Client: Which surface of the target does this nanobody cover?

Consultant: A patch of helices and neighboring strands, mixing hydrophobic side chains with lysines, on a DUF3284 domain-containing protein from Companilactobacillus. The structures and binding effects are computed, not measured, and may be mistaken.

Client: Here is the target: MKYTYKMKASQEAVYQALMREQLHYFQQFIPGLKKLRPRVEINKKLQTKQSKKSVDTTIKVSEIKQPELYIQEADSSNGHIVQTFNIVKTGETCELVYSEDMYTIKGGAKRSYGLLTPLYKYSFNSACKKRGIYLDKVALERFTKSESKI

And the starting nanobody: QVQLQESGGGLVQAGGSLRLSCATSTHLFELYDMAWFRQAPGKEREFVAVLSWDGDRTDYANSVKNRFTISRDNAKNTVYLQMNSLKPEDTAVYYCAADTFGPSPGLLIEFTNWGQGTQVTVSS

Structure prediction before any mutation:
């Protein structure tokens, strides 16, 4: 599944905002971590939106290509998910293209979202929109030069 | 970190009503999915209600549908739980929770920020 958010901030500012937020998240589990890099991983219990059951999940950074790409993967007994953050430059601004690809297991068959999870598609779009708004605000506030002129 | 503080708990007769409040410390409150959970003595913590950041989606545990209403006031950075037609089975510590912007996939919810809880006691 895929969602595109049109940013007001530049590609580099959005990249820096994304790395800041992801680093802060991983630092809760690895306090001494100074920079995200491929193969950094954490293990945690996550709950699904549709059930009250927790599932043991491994989250791993798979690829970083500044300023355009961040990939992470989640593994659990429920399957394997590849999360792709692609920051596409569009003149002075950019678009965040977020996608999730779900597999039965790591290296297994790809699963279809469209026919089996209509509620998931709606929830996916809502979650992607709020993340886009949040990252754009951080990018503009912390990683975009502003002019202090009257 | 978002800090969450519940209030409004107490003792109430069966059939009565209470409104819980949860104040938050973030200027980005309007972007948080907010939830209520509860834990009765000797039981696991259970989901009660969730309200999406944009207000378009709510969900409730079957045991509280049509009796409880979750709402939010973004100007006050506060989420509420209106509890009507209370039953002794609703007796629990009620917790406010907020989601994170972390790397969780869209089907996985991660509530990393929790309040201290407020006691609700429903007498028969």
């Amino acid at each position: 599944m895929k969602y595109t958010y049109k940013m007001k901030a530049s590609q580099e500012a959005v990249y820096q905002a994304l790395m800041r937020e992801q680093l802060h998240y991983f630092q809760q589990f690895i306090p001494g971590l100074k920079k995200l890099r491929p193969r950094v991983e954490i293990n945690k219990k996550l709950q699904t939106k549709q059930s009250k059951k927790s599932v043991d999940t491994t989250i791993k950074v798979s690829e970083i290509k500044q300023p355009e790409l961040y990939i992470q993967e989640a593994d659990s007994s429920n399957g394997h998910i590849v999360q792709t953050f692609n920051i596409v430059k569009t003149g002075e601004t950019c678009e965040l293209v977020y996608s999730e690809d779900m597999y039965t297991i790591k290296g297994g068959a790809k699963r279809s979202y469209g026919l089996l999870t209509p509620l998931y598609k709606y929830s996916f779009n809502s979650a992607c929109k709020k993340r886009g708004i949040y990252l754009d605000k951080v990018a503009l506030e912390r990683f975009t030069k502003s002019e202090s002129k009257i | 970190q978002v800090q969450l503080q519940e209030s409004g708990g107490g003792l109430v007769q069966a059939g009565g009503s209470l409104r819980l409040s949860c104040a938050t410390s973030t200027h980005l409150f309007e972007l948080y999915d907010m939830a209520w959970f509860r834990q009765a003595p000797g039981k696991e913590r259970e989901f009660v209600a969730v309200l999406s950041w944009d207000g378009d989606r709510t969900d409730y545990a079957n045991s509280v549908k049509n009796r409880f209403t979750i709402s939010r006031d973004n100007a006050k950075n506060t989420v509420y739980l209106q509890m009507n037609s209370l039953k002794p089975e609703d007796t629990a510590v009620y917790y406010c929770a907020a989601d994170t912007f972390g790397p969780s996939p869209g089907l996985l919810i991660e509530f990393t920020n929790w309040g201290q809880g407020t006691q609700v006691t429903v007498s028969s």

What happens with the swaps P103L and L107F in CDR3?

Consultant: This mutant is predicted to strengthen binding greatly and becomes the current lead. Proline lies against target Y25 and Q72, while leucine reaches Q22, F85 and R131. Binder F107 keeps the backbone hydrogen bond to target K49 and touches M102 as well as Y120. Better hydrophobic burial may explain the gain, though neither swap is isolated.

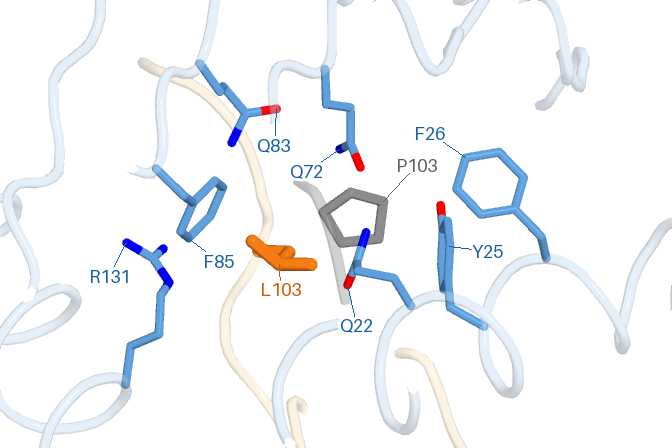
P103L among target Q22, F85 and R131, with the old side chain gray, the new one orange and target residues blue. Each close-up shows one of several predicted models, with close polar atoms joined by dashes; the discussion ignores those that don't recur across predictions.

Client: What about W53L with T100L?

Consultant: The calculation strongly disfavors it. In the current lead, CDR2's W53 hydrogen-bonds to target S126 and covers K129, K130 and I133, while binder T100 makes little contact. The mutant cannot be placed reliably, so blaming the lost ring is an inference.

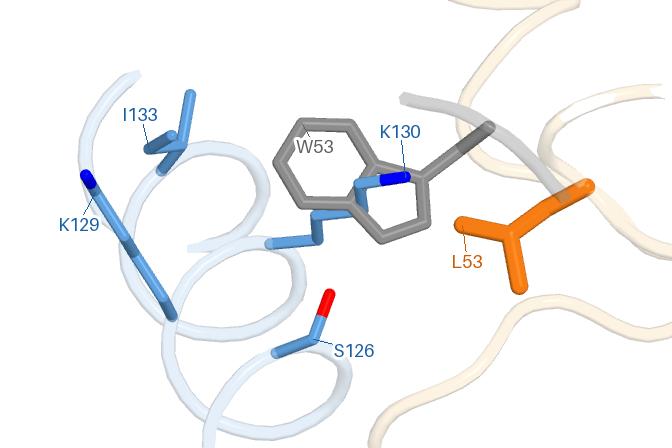
W53L beside target S126, K129, K130 and I133.

Client: And L31W with G102Q?

Consultant: It comes out far behind in the prediction. Binder L31 rests against target I133, Y134 and K137, and the glycine's backbone bonds to target R131. Larger side chains may not fit, but there is no dependable model of this complex.

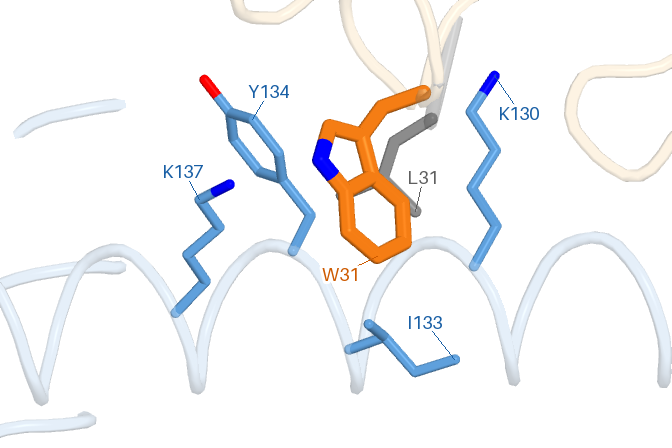
L31W near target I133, Y134 and K137.

Client: How do L28V and D33S fare in CDR1?

Consultant: They are predicted to weaken binding sharply. Valine still reaches target K137 but loses Y134, and serine gives up aspartate's salt bridge to target K130. Either loss could matter.

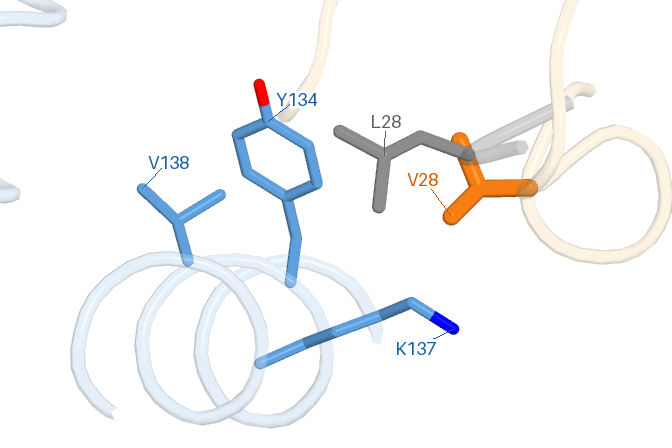
L28V with target Y134, K137 and V138.

Client: What of F107G and I109Y?

Consultant: The pair is predicted to be beneficial and joins the current lead. Glycine sheds the ring's contacts with target M102 and Y120 and, in this model, the bond to K49. Tyrosine keeps isoleucine's hold on target Q47 and K49, and binder F111 now meets Q47 too. These contacts don't readily explain the gain.

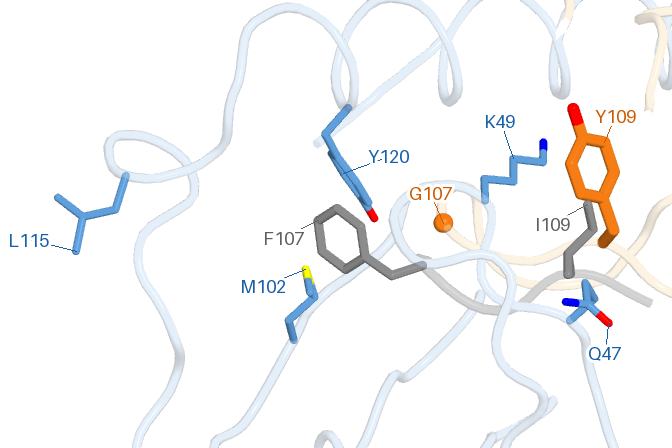
F107G and I109Y near target Q47, K49, M102 and Y120.

Client: And Y32L with P105A?

Consultant: That mutant is strongly disfavored by the calculation. Binder position 32 only grazes the target either way. Proline touches target I81 and Q83, alanine only Q83. Losing proline's rigidity might also loosen CDR3.

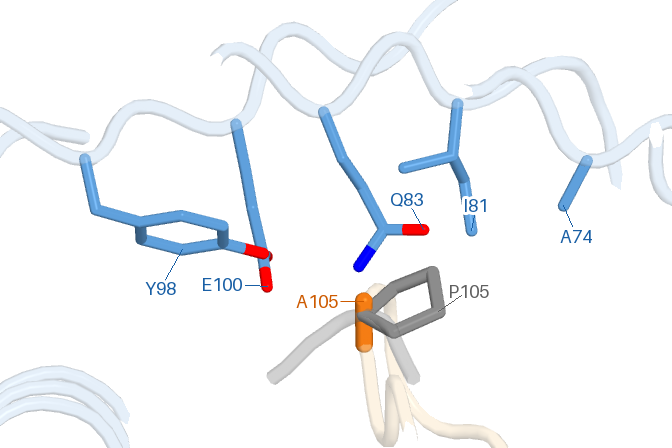
P105A facing target I81 and Q83.

Client: Suppose we take L28F and W53T?

Consultant: Binding is predicted to weaken greatly. Phenylalanine extends from target Y134 to K137 and V138, but threonine replaces tryptophan's broad contact with just a hydrogen bond to target K130. The nanobody shifts, and CDR1 loses its bonds to target K130, K137 and E141.

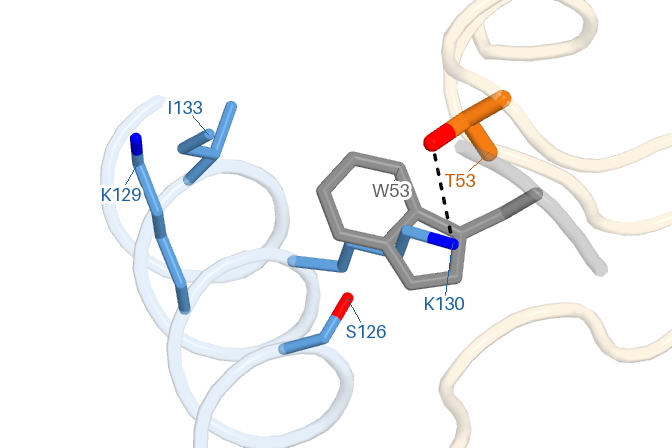
W53T alongside target S126, K130 and I133.

Client: How about L103T and P105V?

Consultant: They come out behind in the prediction. Threonine keeps target Q72 and Q83 but loses leucine's reach to L18, Q22, F85 and R131. Valine retains target I81 and drops Q83. The short, polar threonine probably leaves its pocket underfilled.

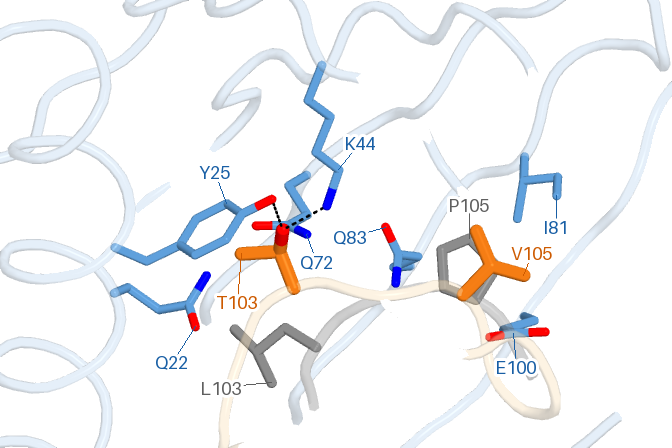
L103T and P105V amid target Q22, Q72, I81 and Q83.

Client: What do L108Y and E110D do?

Consultant: They are favored by the calculation, and this mutant becomes the current lead. Tyrosine keeps leucine's contacts with target L46 and T48, adds Q47 and hydrogen-bonds to N78. Aspartate preserves glutamate's salt bridge to target K44 and hydrogen bond to Y25. The new contacts are tyrosine's, but either swap could contribute.

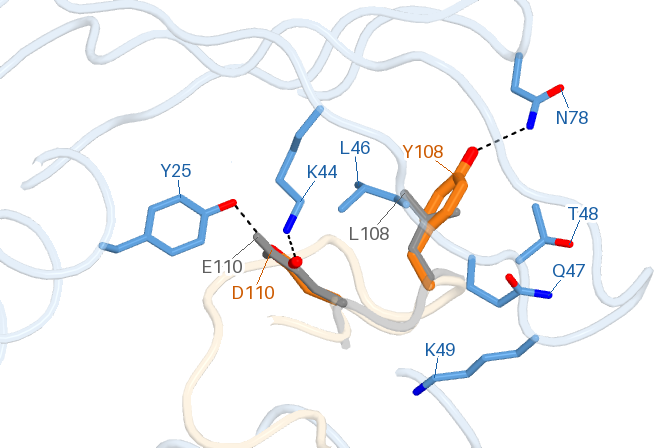
L108Y and E110D with target Y25, K44, L46 and N78.

Client: And G107L with D110Y?

Consultant: These are predicted to be deleterious. Leucine adds target Q50 and Y120 to the K49 backbone bond, which glycine also makes in the current lead. Tyrosine gains target I59 but forfeits the bonds to K44 and Y25, suggesting that this spot prefers an acid.

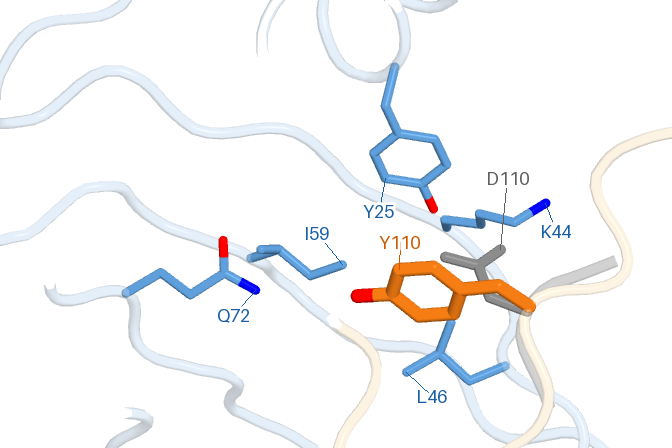
D110Y beside target Y25, K44, L46 and I59.

Client: What if L31W comes with G107W?

Consultant: The prediction puts it far behind. Binder W107 spreads over target Q50, L119, Y120 and S123, yet binder W31 loses leucine's contact with target Y134 and backbone bond to K130. The added surface may not repay a disturbed CDR1.

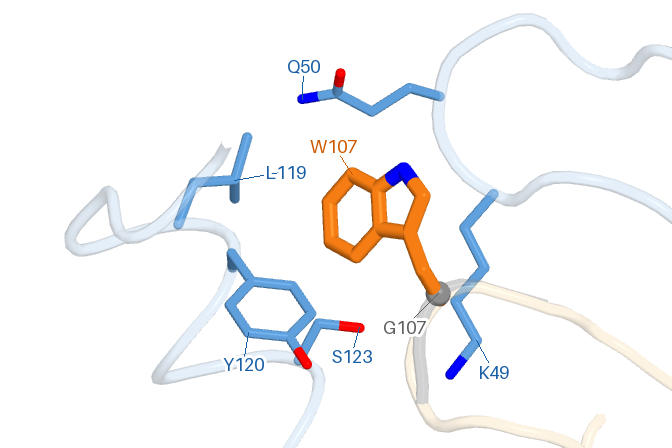
G107W near target Q50, L119, Y120 and S123.

Client: And L31E with G102L?

Consultant: This pair is predicted to be highly deleterious. Glutamate trades the backbone bond to target K130 for a salt bridge to K137, and binder L102 adds target E21, Y134 and L135. Meanwhile CDR2's D54 and D56 lose hydrogen bonds to target S126 and Y122, so the local gains may strain the wider fit.

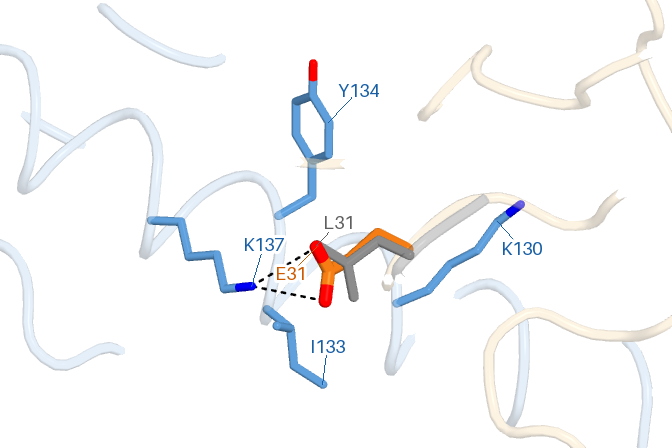
L31E among target K130, I133, Y134 and K137.

Client: How do G107S and Y108F compare?

Consultant: They are predicted to be neutral, so the current lead stays. Serine keeps the backbone bond to target K49. Phenylalanine holds target L46 and T48, exchanging Q47 and N78 for V55, so tyrosine's hydroxyl looks dispensable.

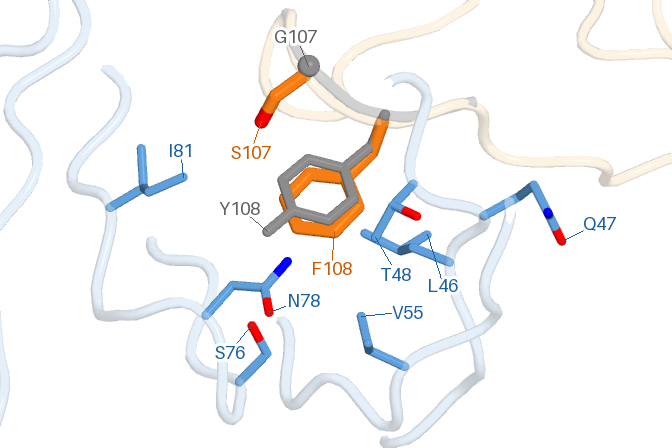
Y108F and G107S by target L46, T48, V55 and N78.

Client: What about D56N and G107R?

Consultant: They come out about level in the prediction and aren't kept. Asparagine loses aspartate's hydrogen bond to target Y122, while arginine keeps the bond to target K49 and touches Y120. Both effects may be small, or they may cancel.

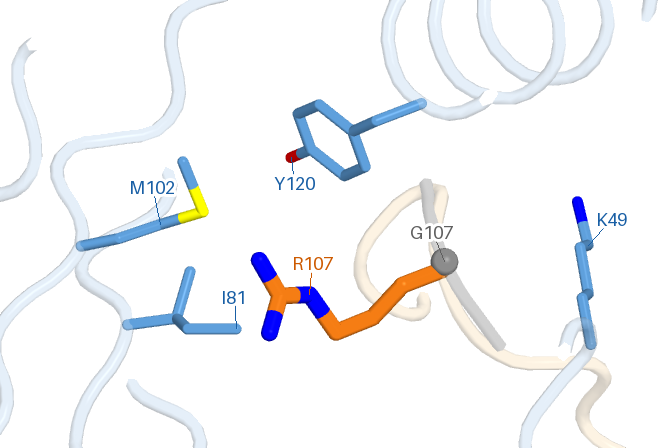
G107R next to target K49 and Y120.

Client: And W53S with L103W?

Consultant: That is predicted to weaken binding severely. Serine offers only a hydrogen bond to target K130 where the ring covered the helix. Binder W103 reaches target L96 and Y98 but leaves L18, Q22 and Q72, perhaps being too bulky to sit as leucine does.

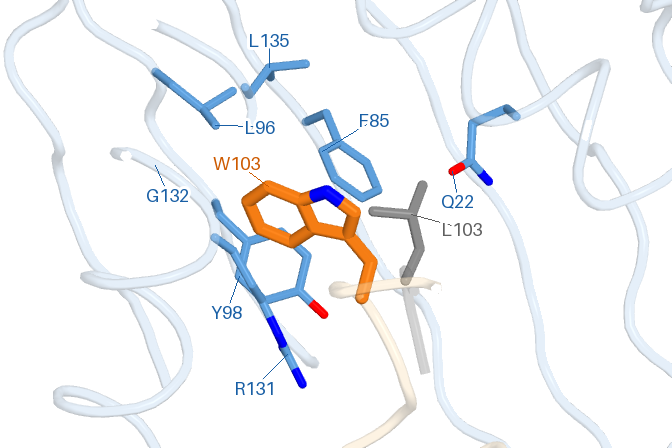
L103W amid target F85, L96, Y98 and R131.

Client: How does W53T do with L103F?

Consultant: It is heavily disfavored by the calculation. Phenylalanine keeps target L18, Q22 and F85, trading Q72 and R131 for E21 and L135. Threonine again bonds only to target K130. Every mutant lacking binder W53 fares badly, so phenylalanine's own effect is unclear.

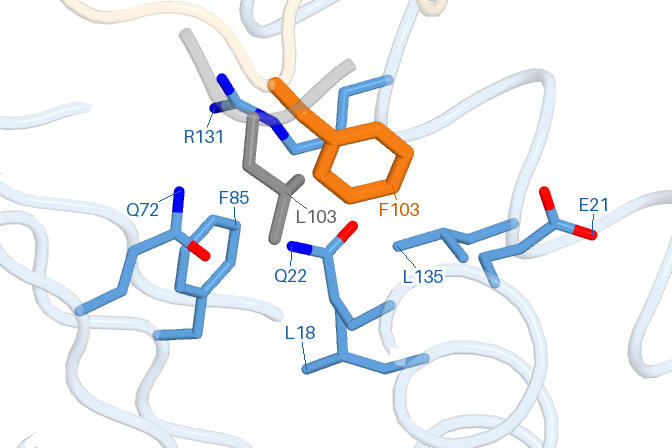
L103F with target L18, Q22, F85 and L135.

Client: And L31Y with F101E?

Consultant: The pair is predicted to be deleterious. Tyrosine loses target Y134 and the backbone bond to K130. Glutamate abandons phenylalanine's contacts with target L18, R131 and L135 and sits near E21, where like charges probably repel.

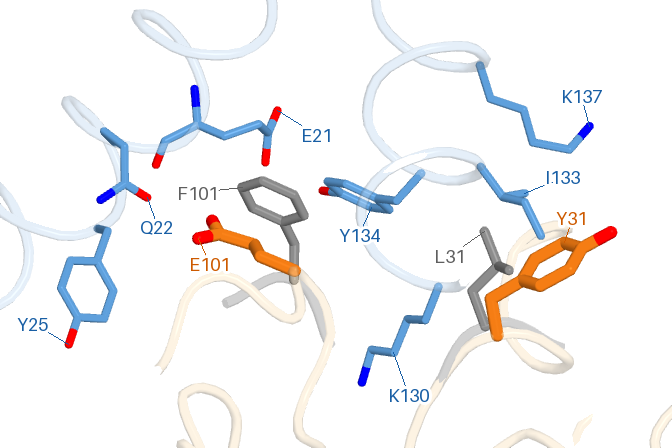
F101E and L31Y near target E21, I133, Y134 and K137.

Client: Which design is best overall?

Consultant: The one carrying P103L, L107G, L108Y, I109Y and E110D, which comes out far ahead of the start in the prediction: QVQLQESGGGLVQAGGSLRLSCATSTHLFELYDMAWFRQAPGKEREFVAVLSWDGDRTDYANSVKNRFTISRDNAKNTVYLQMNSLKPEDTAVYYCAADTFGLSPGGYYDFTNWGQGTQVTVSS

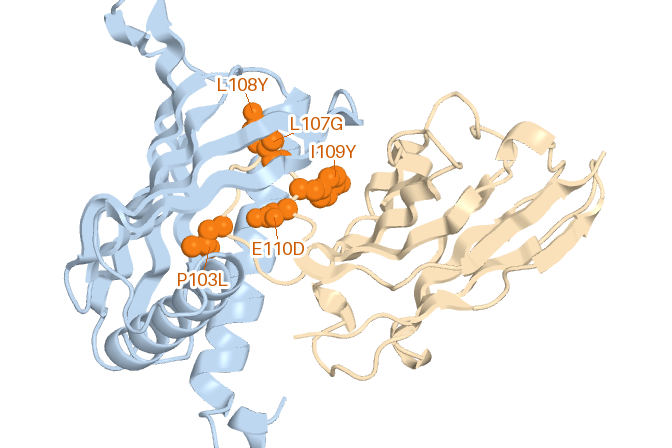
The whole complex, with the target pale blue, the binder pale orange and side chains that differ from the start as orange spheres.

Client: So what does this target want from a binder?

Consultant: Because the swaps come in pairs, each position's preference is inferred. In CDR3, the predictions favor hydrophobic F101 and a medium-sized L103 around target L18 and R131, with binder P105 against target I81 and Q83. They favor aromatic rings at binder 108 and 109, backbone pairing with target Q47 and K49, and an acid at binder 110 facing target K44. Binder 107 is more tolerant, with glycine, serine and arginine faring similarly.

Along the target helix bearing K130 and Y134, the predictions favor keeping the binder's broad W53, its leucines at 28 and 31, and its acidic D33. They argue against shrinking binder 53, putting bulk or charge at 31, enlarging G102, or placing an acid near target E21. Extra contacts in one loop seem to help little when the others lose their hold.